Biochemist: The target is cyanophage baseplate Pam3 plug gp18 domain-containing protein, with this sequence: MNLQEIPLTPNNQHFSITLAGQLLNMRIIWRDAAGWVMDLMNSADEVLISGAPLVPGVDLLAQYKHLGIKGALVVAVENTAEQYPSKTNLGLASHLYFIPESP

The starting nanobody, numbered sequentially like the target, is: QVQLQESGGGLVQPGGSLRLSCAASGLTVSRYLMSWYRQAPGKERELVATTLGLDGYRQYADSVKGRFTISRDNAKNTVSLQMNSLKPEDTAVYYCNLEISERGVTEEYWGQGTQVTVSS

The two are predicted to dock like this:
Amino acid sequence: MNLQEIPLTPNNQHFSITLAGQLLNMRIIWRDAAGWVMDLMNSADEVLISGAPLVPGVDLLAQYKHLGIKGALVVAVENTAEQYPSKTNLGLASHLYFIPESP
Amino acid sequence: QVQLQESGGGLVQPGGSLRLSCAASGLTVSRYLMSWYRQAPGKERELVATTLGLDGYRQYADSVKGRFTISRDNAKNTVSLQMNSLKPEDTAVYYCNLEISERGVTEEYWGQGTQVTVSS
């Protein structure tokens, strides 16, 4: 596997990214009650995934395998006292990874 | 420098159990992907099980689901593979693999492998 960190900052952000050879747009927005939330769009900004919370330890794409993105999106947190990505720790003590599917 | 040391391989009868361990030294981060791969003679190396971070993400090859369990001891930087209900098809060299990704740079490390033989 070739682990890919998606570099984030503790800010609302919108950027292009290639996952398993597929060009996508990703948006990360803080929602007070929900925490950090991800939208994923195709290269034409058509929404593929809307409102996926950045929950550690699970594949964020698990319900979206029909989209054909070959891999898993996983959040990891370095400090167990903060069990979720906080408003201030995103990209610092919490990280987003793409784990490509093995050929 | 990161170094991986595998242990726990051996000869076992069908239906038996083994526990493999992979100890990582020289790590400076706690966020890493650790995986077990295996390669049987004349076959391509295949992923067996993987775990990421402190949060309990786990993935298994379909051929081992329900029989193998990956677990992690974060205090010792050790990842184990409990292998139950072993079959002759599980005979292979098992390799520990560790990947770290930091600021878009991925580093990969391999152990030397440990032989698992399932035979009557």

Structural biologist: All structures and binding effects here are computed, and none has been tested experimentally.

Biochemist: What happens with R31K in the binder's CDR1, D55S in CDR2, and E102D and R103H in CDR3?

Structural biologist: The variant ranks about the same, so the starting design remains our reference, the best so far. Lys31 loses arginine's salt bridge to target Glu78 and hydrogen bonds to His95 and Tyr97. Ser55 trades contacts with target Pro56 and Val77 for Gly57 and Ala76, while positions 102 and 103 lose only marginal contact. Gains and losses may cancel.

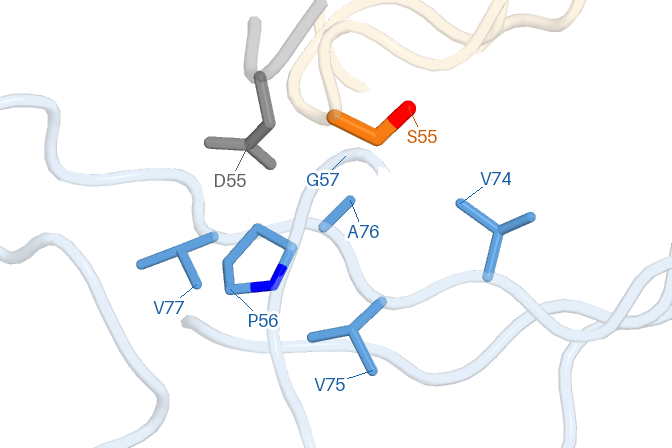
D55S near target Gly57, Ala76 and Val77, with the old side chain gray, the new one orange and the target blue. Here and below, any dashes link polar atoms that lie close in one sampled model; the discussion ignores those that don't recur across predictions.

Biochemist: How about L54I, D55A and Y57W in CDR2, with T106F in CDR3?

Structural biologist: This outperforms in silico and becomes the reference. Ile54 settles against target Glu78, and Ala55 against Ala76. Trp57 keeps target Val74 and Ile99 and reaches Ala72, leaving Gly57 through Asp59. Phe106 swaps a hydrogen bond to the target's Leu3 backbone for packing against Asn2. A more hydrophobic CDR2 plausibly suits the nonpolar target strands, though no single substitution can be credited.

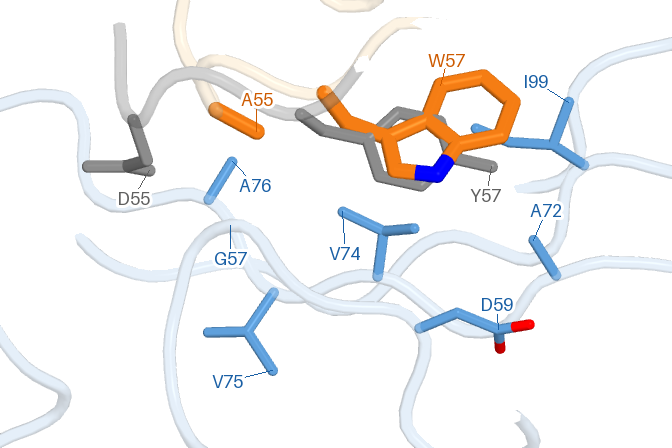
Y57W and D55A beside target Ala72, Val74, Ala76 and Ile99.

Biochemist: What does F106L do alone?

Structural biologist: It ranks worse. Leucine still meets target Asn2, but binder Ser101 loses its hydrogen bond to the target's Glu5 backbone. The broad aromatic ring may support CDR3 better.

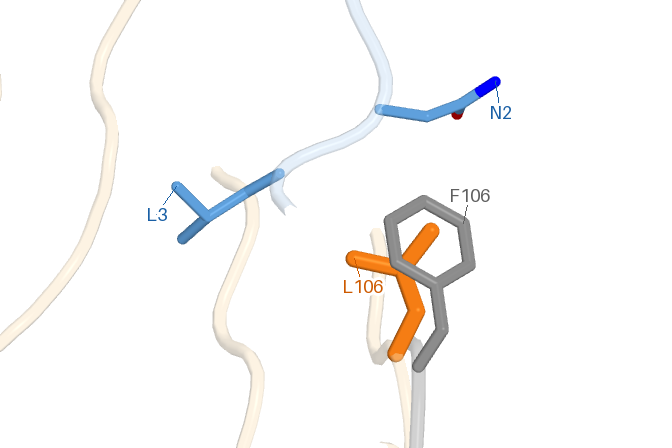
F106L beside target Asn2 and Leu3.

Biochemist: And I54L, with S101P and F106T in CDR3?

Structural biologist: That combination is expected to hurt. Leu54 retains target Glu78, and Thr106 recovers its bond to Leu3. Pro101 adds packing but, unable to donate a hydrogen bond, loses the one to target Glu5. Binder Arg31 also loses its bond to target Tyr97. Those losses may outweigh the gains.

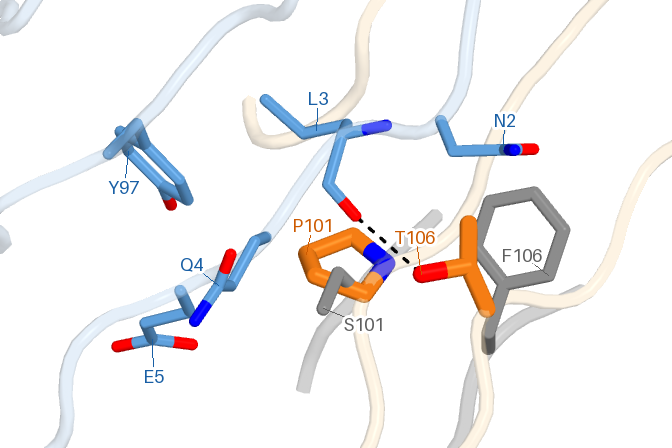
S101P and F106T near target Asn2, Leu3, Glu5 and Tyr97.

Biochemist: What about L52F in CDR2?

Structural biologist: It is predicted to boost binding and is carried forward. Leucine rests against target Tyr97 and Ile99; phenylalanine keeps both and adds Leu3 and Val74. Nearby, binder Ile54 gains target Ala76, and binder Ala55 gains Val74. The ring probably fills this hydrophobic patch more completely, linking the target's N-terminal segment to its strands.

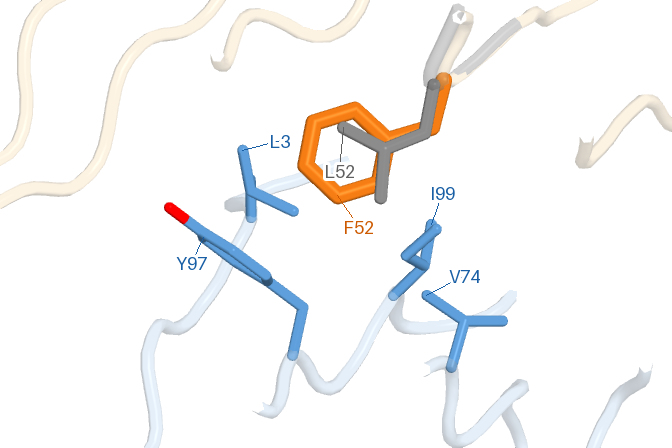
L52F among target Leu3, Val74, Tyr97 and Ile99.

Biochemist: How do G56K in CDR2 and S101A and E102R in CDR3 fare?

Structural biologist: They rank better, giving a new reference. Lys56 reaches target Pro56, where glycine has no lasting contact. Ala101 stays against target Leu3 without serine's hydrogen bonds, and position 102 still only grazes Glu5. Binder Ile54 gains a backbone bond with target Val77, and Trp57 gains target Val58 and Asp59, although binder Arg31 loses His95. Closer seating of CDR2 may explain the result, but the substitutions aren't separated.

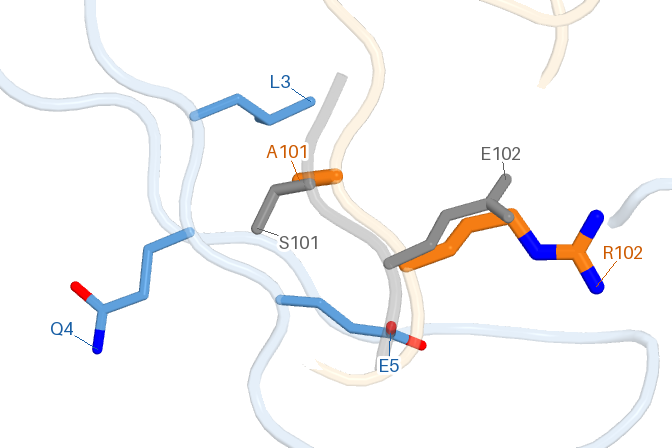
S101A and E102R along target Leu3, Gln4 and Glu5.

Biochemist: What comes of G104P in CDR3?

Structural biologist: It is computed to be unfavorable. Neither residue engages the target consistently, but neighboring Arg103 loses its backbone hydrogen bond to target Glu5. Proline may restrict a loop shape that glycine allows.

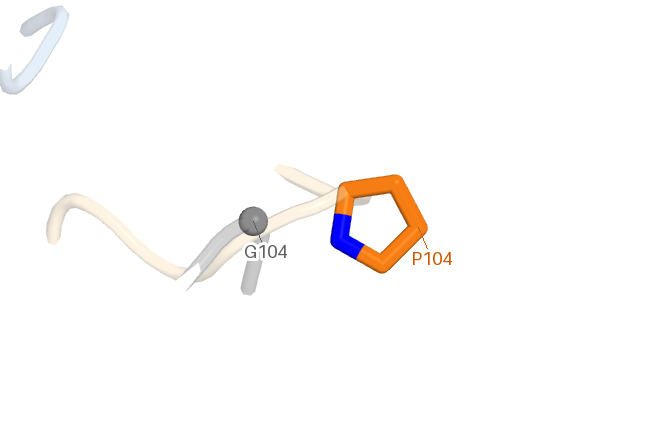
G104P, with no target residue close enough to draw.

Biochemist: Suppose G53Q and W57N in CDR2 accompany E99I and R102K in CDR3?

Structural biologist: That ranks far worse, and no reliable bound arrangement emerges. In the reference, Trp57 covers target Val58, Asp59, Ala72 and Val74, while Glu99 hydrogen-bonds to the backbone of target Met1, Asn2 and Leu3. Asparagine lacks the ring's surface, and isoleucine's side chain cannot hydrogen-bond. These are likelier causes than the peripheral positions 53 and 102.

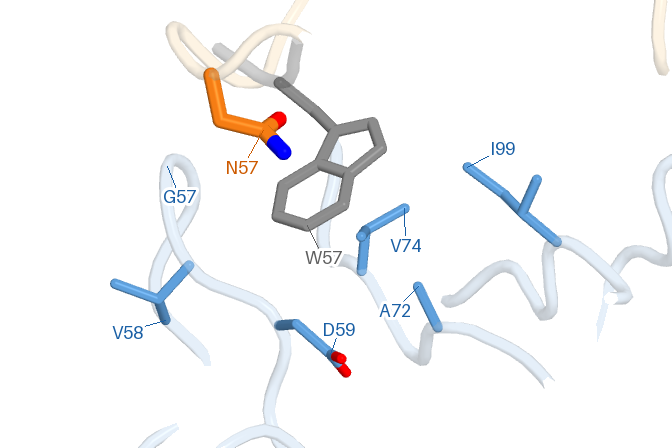
W57N, laid onto the reference pose, near target Val58, Asp59, Ala72 and Val74.

Biochemist: What about T28P in CDR1, with G104P and E107D in CDR3?

Structural biologist: The variant underperforms in silico. None of these positions holds a target contact before or after. Binder Arg103 again loses its bond to target Glu5, and Trp57 shifts from target Val58 and Asp59 to Ile99. G104P could be enough to account for the decline.

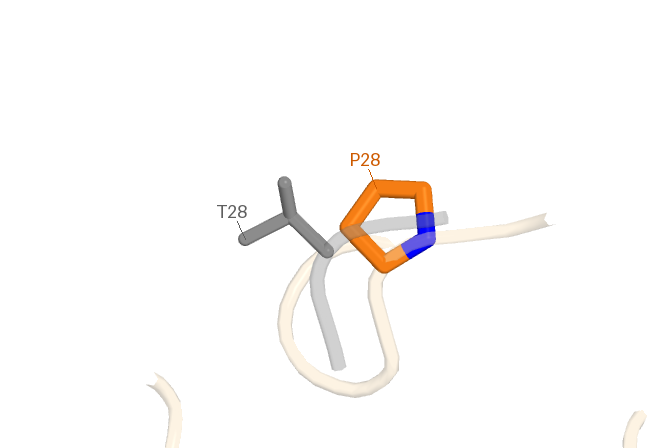
T28P, with no target residue within drawing range.

Biochemist: And T28P and S30A in CDR1, plus G53L?

Structural biologist: They are predicted to diminish binding. Positions 28 and 30 stay off the interface, Leu53 newly brushes target Thr80, and binder Leu33 gains target Ile99. The contacts don't explain this result.

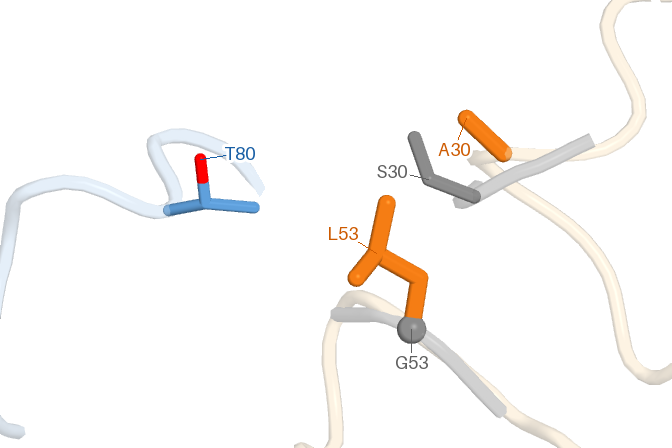
G53L and S30A, shown with target Thr80.

Biochemist: How does a variant with R31H, I54S and E99Y compare?

Structural biologist: It underperforms heavily in silico, with no trustworthy placement on the target. It replaces the arginine paired with target Glu78, the isoleucine lying along Ala76 through Glu78, and the glutamate bonded to the target's N-terminal backbone. Any of these changes could contribute.

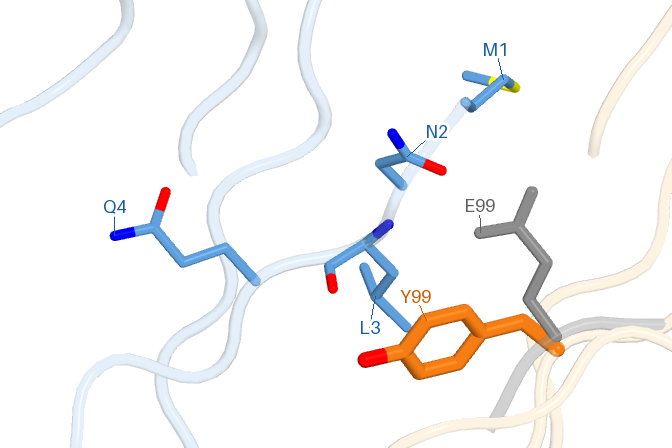
E99Y, laid onto the reference pose, beside target Met1, Asn2 and Leu3.

Biochemist: What does F52Y do by itself?

Structural biologist: It is expected to hurt greatly. Phe52 sits against target Leu3 and Tyr97, whereas the tyrosine variant has no dependable modeled complex. The only addition is a hydroxyl, so I infer that this hydrophobic site lacks either room or a hydrogen-bond partner for it.

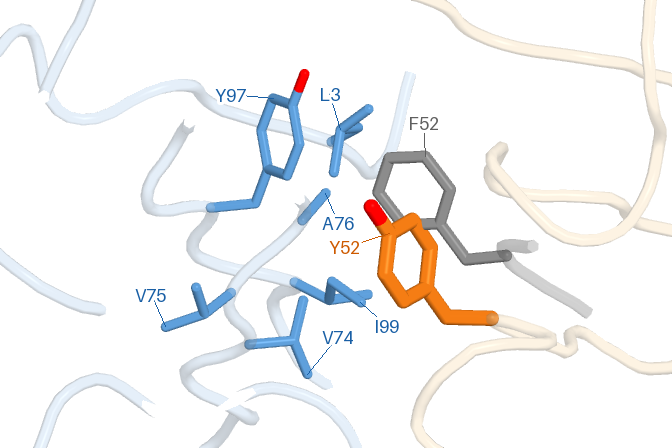
F52Y near target Leu3, Val74, Tyr97 and Ile99.

Biochemist: What about the histidine substitutions R31H, E99H and R103H?

Structural biologist: Together they rank far worse. His31 loses the salt bridge to target Glu78. His99 bonds to the target backbone at Met1 but no longer at Asn2 or Leu3, and binder Phe106 leaves Asn2. His103 preserves the backbone bond to target Glu5, so suspicion falls on the other two.

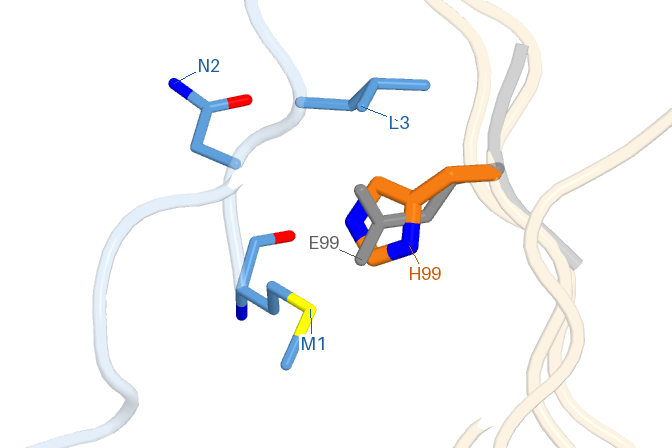
E99H beside target Met1, Asn2 and Leu3.

Biochemist: And T50E in CDR2, with I54L and E99N?

Structural biologist: That is computed to be strongly unfavorable. Glu50 gives up threonine's packing against target Met1, and Asn99 keeps a backbone bond only to Leu3. The binder's framework Tyr37 also loses its bond to Met1, while Leu54 loses target Glu78. Releasing the target's first residue from several sides is a plausible cause.

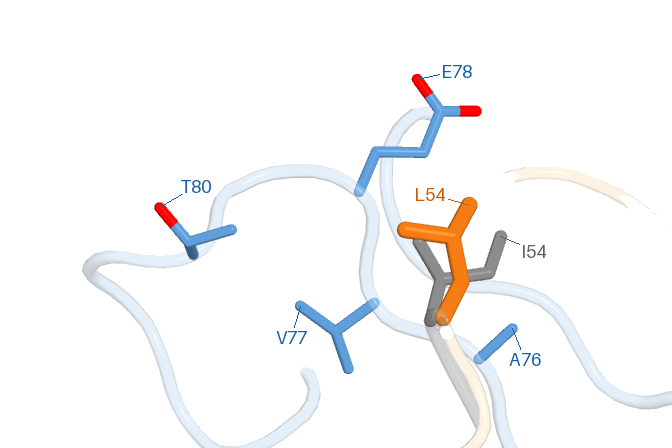
I54L near target Ala76, Val77 and Glu78.

Biochemist: How do F52L, A55E, W57Y and F106Y turn out?

Structural biologist: They rank worse. Leu52 loses target Leu3, though it meets Val74 and Ile99, and Tyr57 loses target Val58 and Asp59. Glu55 bonds to the target's Val77 backbone, while binder Ile54 loses its own bond there. Tyr106 retains target Asn2. Undoing the favorable L52F probably contributes.

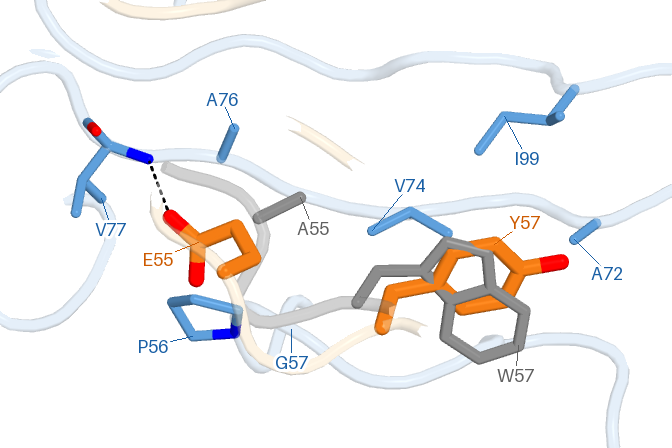
W57Y and A55E near target Gly57, Ala72, Val74 and Val77.

Biochemist: What follows from I54L, A55H and F106M?

Structural biologist: They are predicted to diminish binding sharply. His55 contacts target Pro56, Gly57 and Val75, but Leu54 disengages and Trp57 loses target Val58, Asp59 and Val74. Met106 only skims target Asn2 and Leu3. Histidine's bulk in place of alanine may displace CDR2, although its effect isn't isolated.

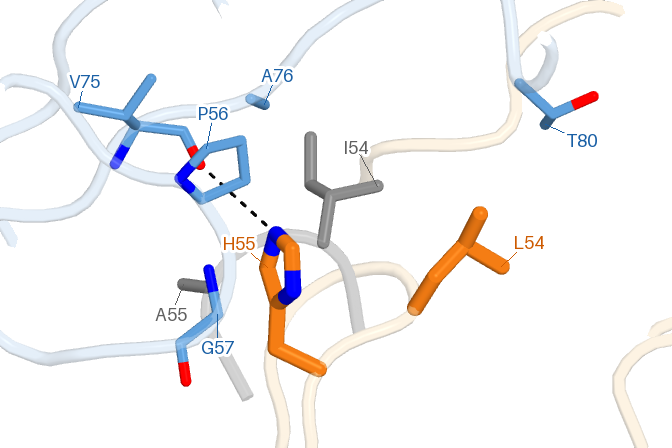
A55H and I54L near target Pro56, Gly57 and Val75, with the old binder laid onto the new pose.

Biochemist: What about R31H, F52W, A101S and F106V?

Structural biologist: This variant ranks far worse. His31 loses target Glu78, Val106 scarcely reaches Asn2, and binder Glu99 lets go of Met1. Trp52 keeps target Leu3 and Tyr97 and adds Ile99, and Ser101 still meets Leu3. The larger ring might disturb its neighbors, but the other losses could also explain the drop.

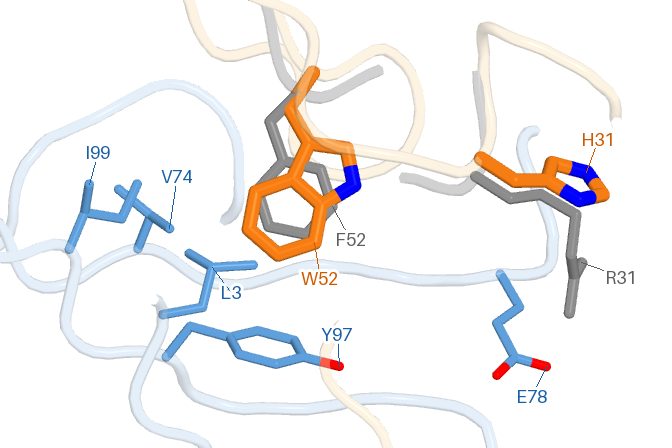
F52W and R31H with target Leu3, Glu78, Tyr97 and Ile99.

Biochemist: And L33V and S35L in CDR1, with T50V and E99N?

Structural biologist: They are expected to hurt severely, and the binder's position becomes uncertain. In the reference, Leu33 meets target Leu3, Ser35 lies at the edge of Met1, and Thr50 and Glu99 both contact Met1. All four substitutions therefore alter the surface receiving the target's N-terminus, which may no longer fit.

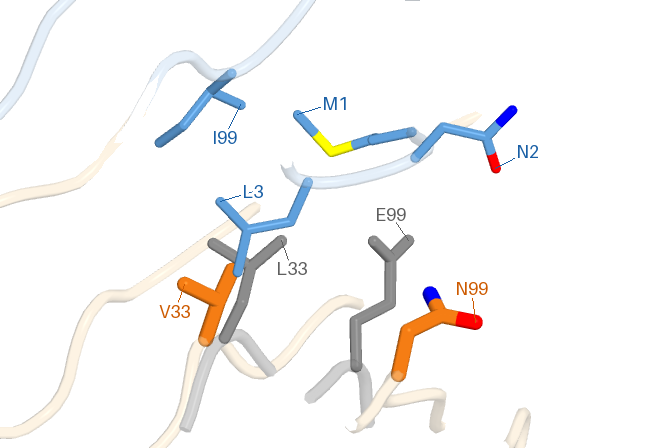
E99N and L33V, laid onto the reference pose, near target Met1, Asn2, Leu3 and Ile99.

Biochemist: What does F106V do alone?

Structural biologist: It underperforms in silico. Packing against target Asn2 dwindles to glancing contact with Asn2 and Leu3, and binder Arg103 loses its bond to Glu5. As with leucine, a smaller aliphatic side chain seems to support CDR3 less well.

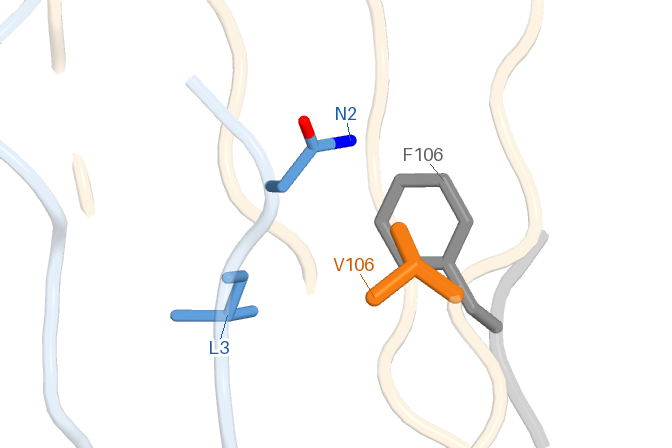
F106V beside target Asn2 and Leu3.

Biochemist: Which design is best overall?

Structural biologist: The one carrying L52F, L54I, D55A, G56K, Y57W, S101A, E102R and T106F. It ranks far better than the start, and its interface is predicted with confidence. Its sequence is: QVQLQESGGGLVQPGGSLRLSCAASGLTVSRYLMSWYRQAPGKERELVATTFGIAKWRQYADSVKGRFTISRDNAKNTVSLQMNSLKPEDTAVYYCNLEIARRGVFEEYWGQGTQVTVSS

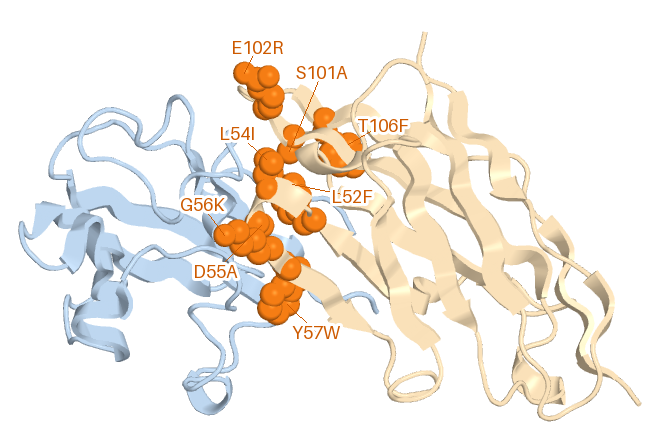
The final complex, with the target pale blue, the binder pale orange and side chains that differ from the start as orange spheres.

Biochemist: What does this target want from a binder?

Structural biologist: The predictions favor holding its N-terminal segment while covering the adjacent hydrophobic strands. For the first task, they favor Glu99 hydrogen-bonding to the target backbone, binder Tyr37, Leu47 and Thr50 around target Met1, and binder Leu33 and Ala101 against target Leu3. Phe106 is preferred over leucine or valine against target Asn2.

For the second, they favor a largely nonpolar CDR2 of well-matched sizes: phenylalanine at 52, isoleucine at 54, a small alanine at 55 and a broad tryptophan at 57. Alongside these, binder Lys56 meets target Pro56, and binder Arg31 pairs with target Glu78.

Single substitutions argue most clearly for both phenylalanines, and against tyrosine at 52 or proline at 104. Every variant replacing Glu99 ranks far worse, though always with other changes present. With the same caution, the predictions discourage a bulky residue at 55, a small polar one at 57, and reshaping the pocket around target Met1.